The most distinctive residue of this site is a glutamate, a lone charge on a loop of mostly greasy neighbors. The loop belongs to a methyltransferase type 11 protein, of which the sequence shown may be one domain. The binder is an antibody Fv, a heavy and a light variable domain.

Target sequence: MTIALDLGCGANPRNHYKADSFMALDQFPVLEIVSDWYLQADLVWEPIPLGDNSVDYVTAFDFIEHIPRVVYVDKQAKYPFIDLMNEIWRVLVPGGFFYSSTPAFPHAAAFQDPTHVNIITPDTWGEYFDDKKRWASVYGFKGAFHIQSMGYLNQHLQCEMRKVSV

Starting design: VH: QVQLVESGGVVVQPGGSLRLSCAASGFTSDYSTSHWVRQAPGKGLEWVSLINDEEDQIHYSDSVKGRFTISRDNSKNSLYLQMNSLRTEDTALYYCAKASRKKENGKQELAWGQGTLVTVSS VL: QSVLTQPPSASGTPGQRVTISCSGSSANTGIYTANWYQHLPGTAPKLLIYSNKYRPSGVPDRFSGSKSGTSASLAISGLQSEDEADYYCAALVGFSGGVFGGGTKLTVL

The predicted pose of the binder on its target:
Amino acid sequence: MTIALDLGCGANPRNHYKADSFMALDQFPVLEIVSDWYLQADLVWEPIPLGDNSVDYVTAFDFIEHIPRVVYVDKQAKYPFIDLMNEIWRVLVPGGFFYSSTPAFPHAAAFQDPTHVNIITPDTWGEYFDDKKRWASVYGFKGAFHIQSMGYLNQHLQCEMRKVSV
Amino acid sequence: QVQLVESGGVVVQPGGSLRLSCAASGFTSDYSTSHWVRQAPGKGLEWVSLINDEEDQIHYSDSVKGRFTISRDNSKNSLYLQMNSLRTEDTALYYCAKASRKKENGKQELAWGQGTLVTVSS
Amino acid sequence: QSVLTQPPSASGTPGQRVTISCSGSSANTGIYTANWYQHLPGTAPKLLIYSNKYRPSGVPDRFSGSKSGTSASLAISGLQSEDEADYYCAALVGFSGGVFGGGTKLTVL
């Protein structure tokens, strides 16, 4: 049985991998009969509310661009994008996949929405959260991803990443 | 305001089959999940099954898996539970329940029916 | 046997604060997002708390929910005689469907 988690889904959750079981997560609370398909968390401030090695797949469609790179709380820097990437790595099973589709540099779509606060480039994935250079480890990233594939579709950078051991 | 009405609960023999219906009225939503929940005499609430609008999330409790089938008919605003190979332990008051969301204003509604009684006995 | 464990009963006197716990039966499948229901037999269940801590419109603020680690709690402050009912947690445990706890019968003394 395969399990997927779709992040920042709003009203349109996606089961991209066609997993046997599928959860969605959004910052707004959802009325539900039992709370089994819709998780609530503000991922700028809160962890993914799942245990270590819990899911085979994590997906994010039109979500990552909204996660700030840095915020200041009481004059201390917090790195929500790094924190989120640590959580995605944590909740994935070993060998599990993270898939991201986001508007990305150099396209105007990355910049024009006034709520876009995180500009993604191919090297964001390929050199910062990867399993070789891992430059994000300088800022507290504890994981490693092997880049399976990456490319543009309709001004969106598509990236599939596999959880690997550090 | 959403109202849910269950029907089809009757007395039926073990090994028999029965189809429950749940009609929704006042219902408009962009997204919903629909559930069956039951309560056996003297017992607690038991979740039975769910289905979402896209029908890409259909799940059953282990106690009914392989015997019960949840389905829906959007043209009739109806939810169904087909119950086969009935056992005496399936005797319960069966509720339908629905959680719905509207995209346009973020409005959320949750509704329960009053239940329909299924009795499985010789 | 329920996957979600609640105490089978609880009691308090009017005006007191009562808490009801709910925990998963497996170390690997804790409670992630919890709902709480009040249920009087012969009526539909009434949702008190959803997504761990939110109250639907019409639920008094003396009902509160919280989550600590892998378990959830319902707290009732200012206990009143009409609070005598069955209380159920409902949560995701595992990945194949939702679950209700076994229920807690609250007696107001």

Numbering runs sequentially along each chain shown. The prefixes H: and L: mark the binder's heavy and light chains; residues without a prefix belong to the target. Structures and outcomes alike are computed, not measured, so real binding may differ.

The glutamate is E32. Around it runs the loop from F28 to W37, with P29, V30, L31, I33 and V34 supplying greasy surface and D36 a second acid. In the starting model, H:T33 and H:H35 hydrogen-bond to E32, H:Q108 and L:N35 hydrogen-bond to the loop's backbone, and L:Y50 and L:Y54 cover P29. L:F95 reaches I3, M23 and L50 beside the loop. Each design below changes the working design, the best one so far.

## H:T33W

H:T33W: binding is predicted to deteriorate sharply versus the working design, which stays as it was. H:T33 sits in CDR-H1, where it touches E32 and hydrogen-bonds to it. The model finds no trustworthy placement for the tryptophan. A likely reason is size: a large aromatic ring replaces a small polar side chain that already has a partner.

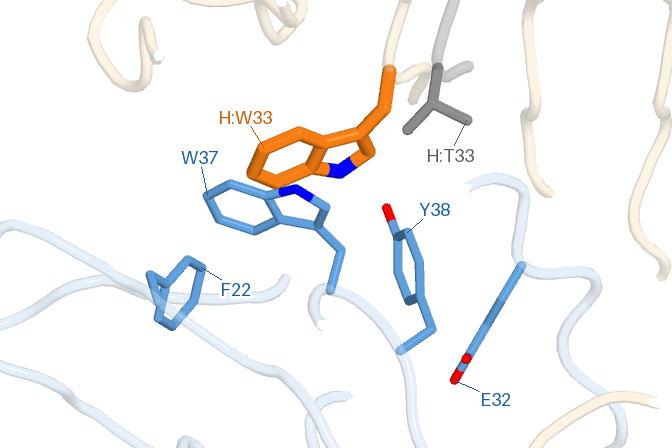
Close-up of H:T33W, with the old side chain gray, the new one orange and target residues F22, E32, W37 and Y38 blue. These views use one predicted model apiece and draw its polar contacts as dashes; the text follows the consensus of the predictions, so the two can differ.

## L:T33V

The L:T33V variant, set against the working design, is predicted to be a weaker binder of the target, and it is not carried forward. L:T33, in CDR-L1, makes only a glancing contact with Y38. Valine is close to threonine in size but has no hydroxyl, and its position is not predicted with confidence. The loss of polarity may matter here, though so slight a starting contact explains little.

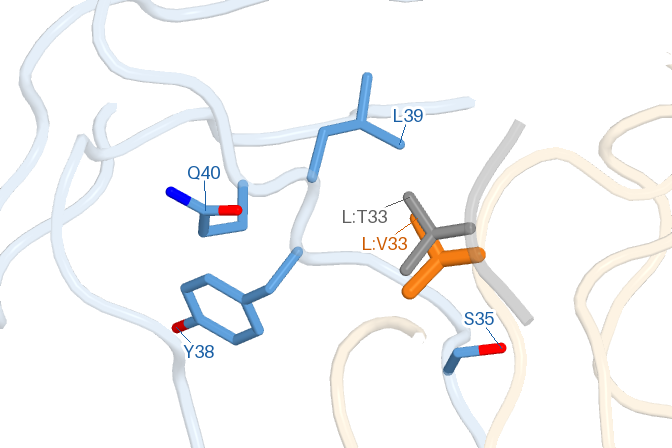
Close-up of L:T33V, with target residues S35, Y38, L39 and Q40.

## H:G106R

The predicted binding call for H:G106R against the target is a gain, and the replacement joins the working design. H:G106 lies in CDR-H3 and has no lasting contact with the target. Arginine in its place rests against F28. The long side chain probably helps by adding contact where glycine, with no side chain, offers none.

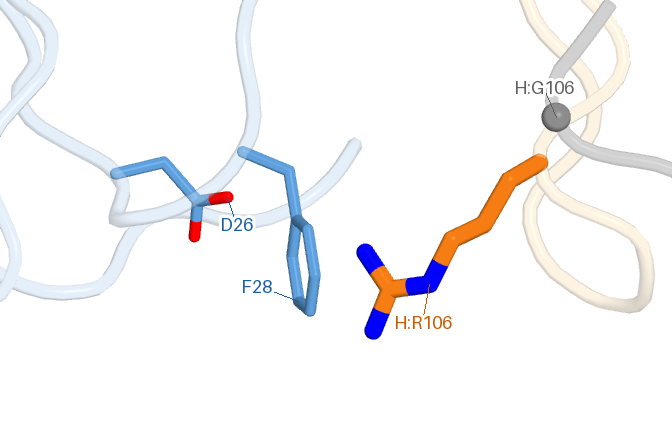
Close-up of H:G106R, with target residues D26 and F28.

## H:H35D

The H:H35D variant looks like a better binder than the working design by prediction, and it becomes the new working design. H:H35, in CDR-H1, lies against I33 in the preceding model, and the aspartate keeps that contact. It also places a negative charge close to D36, which is normally unfavorable, while L:L47 loses its contact with L31. The contacts therefore do not explain this gain.

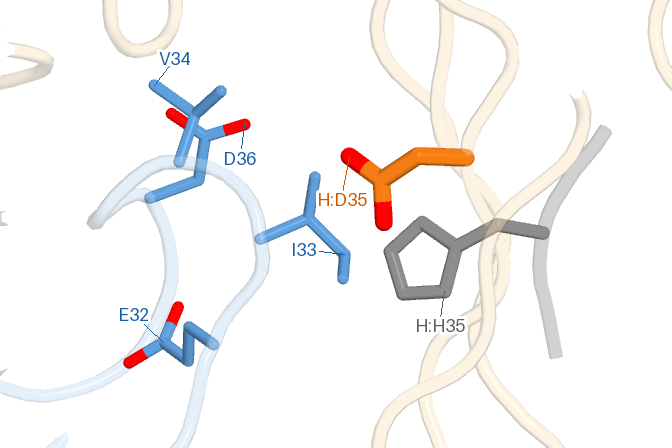
Close-up of H:H35D, with target residues E32, I33, V34 and D36.

## H:A97W

H:A97W: binding is expected to deteriorate sharply versus the working design, which is kept. H:A97, in CDR-H3, is a small residue resting on I33. Tryptophan shares its greasy character but is far bulkier, and the model cannot place it reliably. The likeliest problem is too much volume at a close-fitting point.

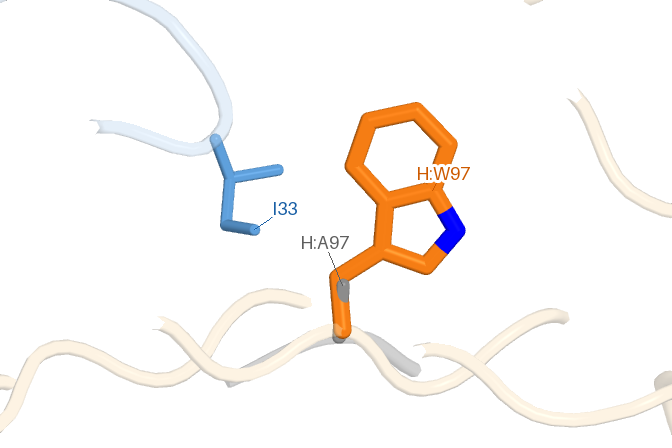
Close-up of H:A97W, with target residue I33.

## H:R101E

The H:R101E variant, set against the working design, is a much weaker binder of the target in the model's estimate, and it is dropped. H:R101, in CDR-H3, lies along V30 and Y38 and hydrogen-bonds to Y38. Glutamate is shorter and reverses the charge, and no dependable pose emerges for it. It probably cannot replace the arginine's reach and polar contact together.

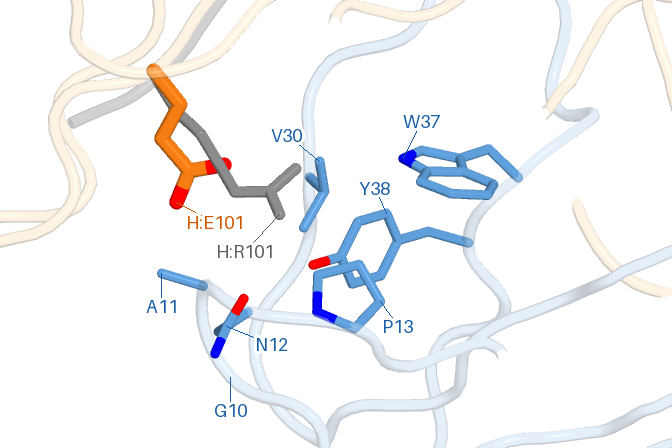
Close-up of H:R101E, laid onto the earlier design's pose, with target residues G10, A11, N12, P13, V30, W37 and Y38.

## H:T33W + L:G30R + L:L92K

The predicted binding call for H:T33W + L:G30R + L:L92K against the target is a gain, and all three replacements are carried forward. H:T33 now only grazes W37, whereas H:W33 stacks up solid contact with it. In CDR-L1, L:G30 has no steady contact, and L:R30 adds a light touch on L50 and G51. In CDR-L3, L:L92 brushes M23, S35 and D36; L:K92 settles on M23 and D36 and hydrogen-bonds to the backbone of D36.

A positive lysine plausibly suits the acidic D36 better than leucine does, but the three effects cannot be separated. H:T33W loses heavily when tried alone on the starting design. Here both its companions and its background differ, so either could account for the change.

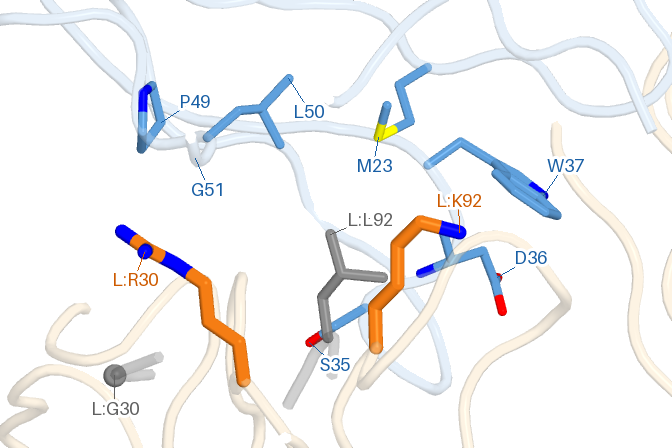
Close-up of L:L92K and L:G30R, with target residues M23, S35, D36, W37, P49, L50 and G51.

## H:D35H + H:Q57H + L:T33N + L:S51T

The H:D35H + H:Q57H + L:T33N + L:S51T variant looks like a better binder than the working design by prediction, and it takes over that role. H:D35H restores the original histidine, which hydrogen-bonds to E32, still covers I33 and removes the like charge near D36. In CDR-H2, H:Q57 lies on F22 and hydrogen-bonds to its backbone; H:H57 keeps the F22 contact and hydrogen-bonds to D36 instead.

On the light chain, L:T33 rests on L39, while L:N33 contacts S35 and hydrogen-bonds to it. L:S51, in CDR-L2, touches P29; L:T51 also reaches Q40 and hydrogen-bonds to the backbone of V30. Elsewhere, H:W33 gains E32, H:Y31 trades P13 for N12, H:H59 trades S21 for a hydrogen bond to D36, and H:A99 loses I33. The added polar contacts probably help as a group, but no single replacement can claim the gain.

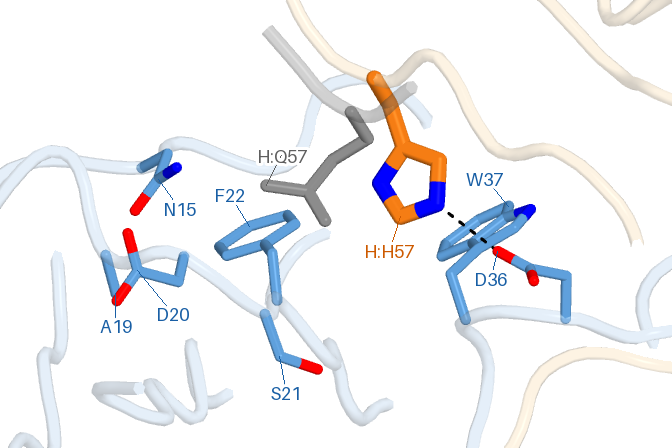
Close-up of H:Q57H, with target residues N15, A19, D20, S21, F22, D36 and W37.

## H:R101H + L:Y50W + L:T51R + L:G98S

H:R101H + L:Y50W + L:T51R + L:G98S: binding is predicted to deteriorate sharply versus the working design, which remains in place. H:R101 now sits against A11. L:Y50, a framework residue, covers P29, V30 and L31, beside L:T51 with its contacts to P29, Q40 and the backbone of V30. L:G98, in CDR-L3, merely skims V34, S35 and D36. None of the four new side chains has a reliable position. Bulkier groups at L:Y50 and L:T51 may crowd the loop, but the blame cannot be assigned.

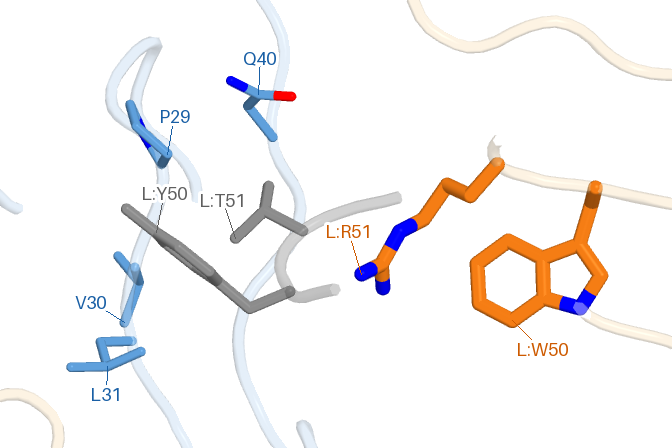
Close-up of L:T51R and L:Y50W, laid onto the earlier design's pose, with target residues P29, V30, L31 and Q40.

## L:T51S + L:K92R + L:F95I

The L:T51S + L:K92R + L:F95I variant, set against the working design, is predicted to be a far weaker binder of the target, and it is not kept. L:K92 contacts M23 and D36, with hydrogen bonds to the backbone of S35 and D36. L:F95, also in CDR-L3, fills in against I3, M23, L50 and S54. The replacements have no well-defined poses. Isoleucine is greasy but lacks an aromatic ring, which may cost contact at L:F95; the shares of the other two remain unknown.

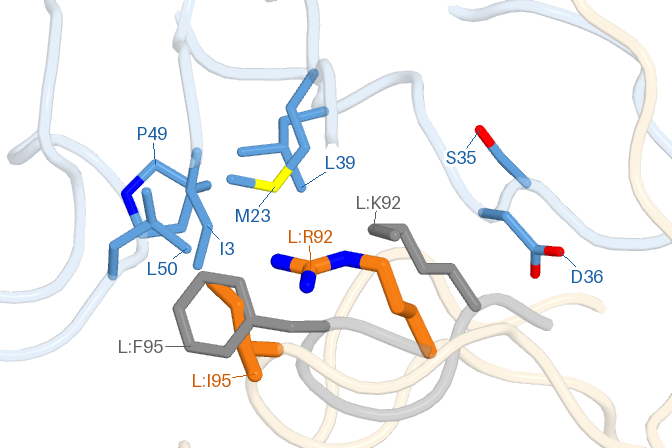
Close-up of L:K92R and L:F95I, with target residues I3, M23, S35, D36, L39, P49 and L50.

## L:Y54L

The predicted binding call for L:Y54L against the target is a large loss, and the working design is unchanged. L:Y54, in CDR-L2, lies on P29. Leucine keeps some greasy surface but gives up the aromatic ring and the hydroxyl, and its placement is uncertain. Since this is the only replacement, the loss belongs to it, and an aromatic partner for the proline is the probable need.

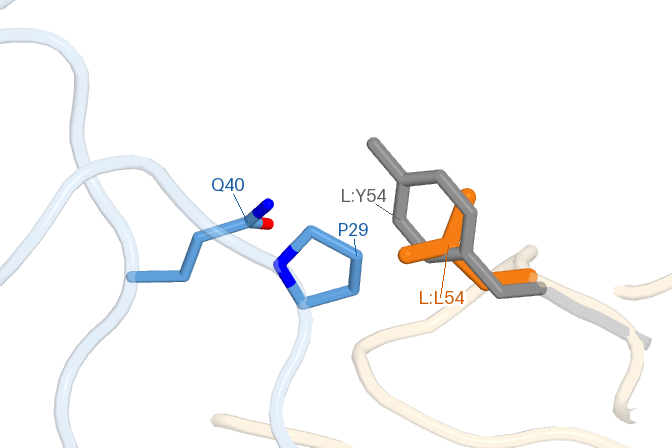
Close-up of L:Y54L, laid onto the earlier design's pose, with target residues P29 and Q40.

## H:A99H

The H:A99H variant looks like a much worse binder than the working design by prediction, and it is set aside. H:A99, in CDR-H3, is a small residue against E32. Histidine could in principle pair with an acid, yet the model gives it no convincing pose. Its extra size is the likelier obstacle.

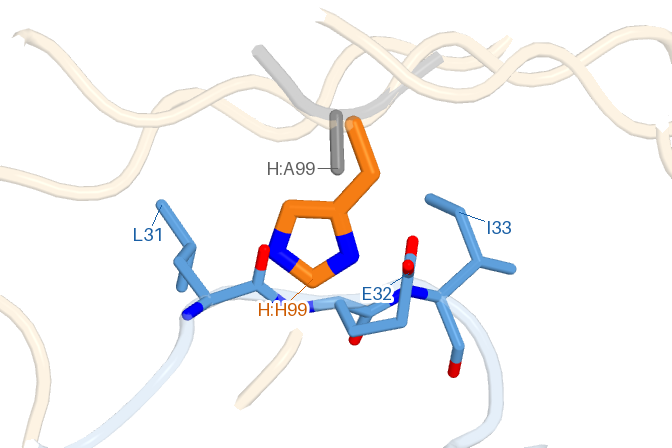
Close-up of H:A99H, laid onto the earlier design's pose, with target residues L31, E32 and I33.

## H:H35I + L:N33A + L:K92L + L:F95W

H:H35I + L:N33A + L:K92L + L:F95W: binding is expected to deteriorate sharply versus the working design, which is retained. Three of these replacements remove polar side chains: H:H35 hydrogen-bonds to E32, L:N33 to S35, and L:K92 to the backbone of D36. The fourth enlarges L:F95 in its greasy pocket. No new side chain is placed with confidence. Lost polar contacts near the acids are a reasonable suspect, though the four changes cannot be told apart.

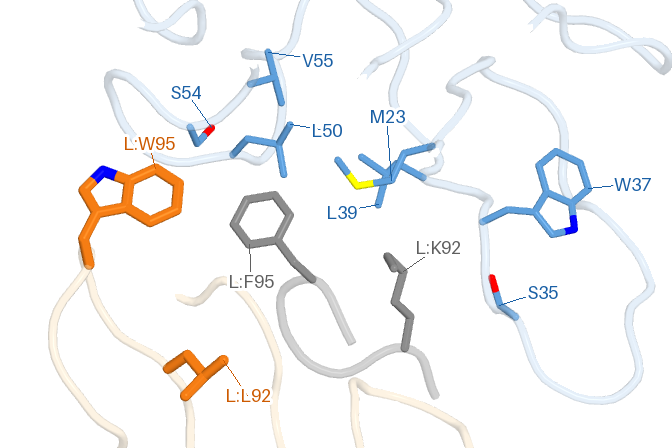
Close-up of L:K92L and L:F95W, laid onto the earlier design's pose, with target residues M23, S35, W37, L39, L50, S54 and V55.

## H:D56N + H:H57R + L:F95V + L:G97L

The H:D56N + H:H57R + L:F95V + L:G97L variant, set against the working design, is a far weaker binder of the target by prediction, and it is not adopted. H:D56 has no steady contact before or after. H:R57 looks attractive on paper: it forms a salt bridge with D36, touches F22 and W37, and hydrogen-bonds to the backbone of F22. L:L97 still only grazes the target.

L:V95, however, keeps I3 and loses M23, L50 and S54. H:Y31 also loses N12 and H:H35 its hydrogen bond to E32, while L:Y32 gains L50. The smaller side chain at L:F95 may outweigh the new salt bridge, but the combination does not prove it.

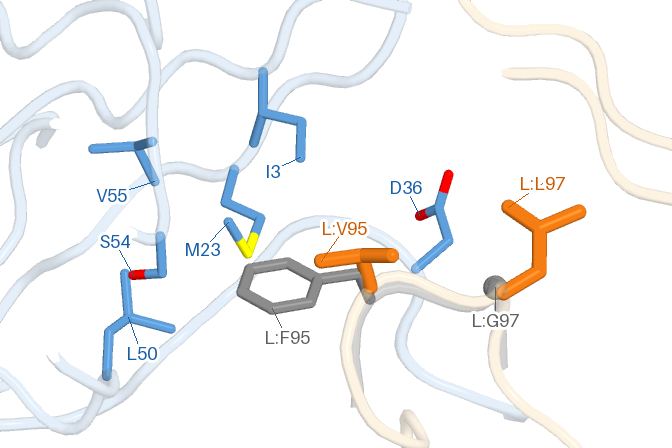
Close-up of L:F95V and L:G97L, with target residues I3, M23, D36, L50, S54 and V55.

## The best design

The best design overall is the one reached with H:D35H + H:Q57H + L:T33N + L:S51T. It is predicted to bind far better than the starting design, with moderate confidence in its interface.

Best design: VH: QVQLVESGGVVVQPGGSLRLSCAASGFTSDYSWSHWVRQAPGKGLEWVSLINDEEDHIHYSDSVKGRFTISRDNSKNSLYLQMNSLRTEDTALYYCAKASRKKENRKQELAWGQGTLVTVSS VL: QSVLTQPPSASGTPGQRVTISCSGSSANTRIYNANWYQHLPGTAPKLLIYTNKYRPSGVPDRFSGSKSGTSASLAISGLQSEDEADYYCAAKVGFSGGVFGGGTKLTVL

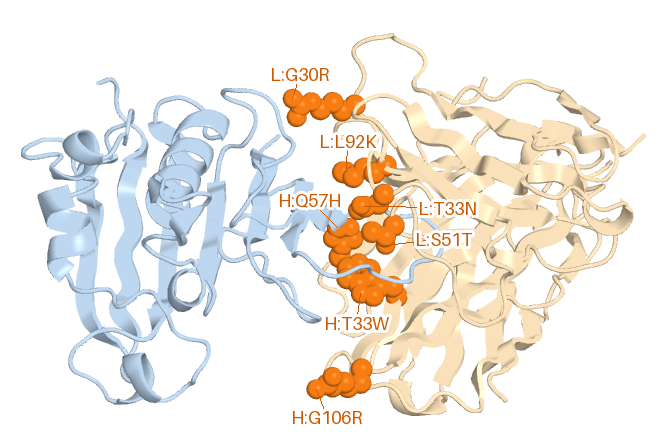
The whole complex, with the target pale blue, the binder pale orange and the side chains that differ from the start shown as orange spheres.

## What this site wants

The predictions favor a binder that wraps the F28 to W37 loop, greasy or aromatic where the loop is greasy and polar or positive near E32 and D36.

In CDR-H3, they favor small residues at H:A97 and H:A99, where single bulky replacements lose heavily. Arginine is favored over glutamate at H:R101; histidine there appears only in a losing group. H:G106R gains alone, although its contact with F28 is absent from the final interface.

On the light chain, L:Y54 is best left aromatic over P29. L:F95 is probably best left as phenylalanine, since isoleucine, tryptophan and valine all appear in losing designs, though never alone. Polar residues suit L:33, where valine loses alone and asparagine belongs to a gaining group. Lysine at L:92 and threonine at L:51 also arrive in gaining groups, and their alternatives fall in mixed losing ones.

Some positions depend on context. H:T33W loses alone and gains in company. At H:35, aspartate and the later return to histidine both accompany gains, so neither is clearly preferred. At H:57, histidine joins a gain and arginine a loss, despite its salt bridge.

The main things to avoid are bulk in the tight parts of CDR-H3, loss of the aromatic ring at L:Y54, and trust in one attractive new contact when others disappear.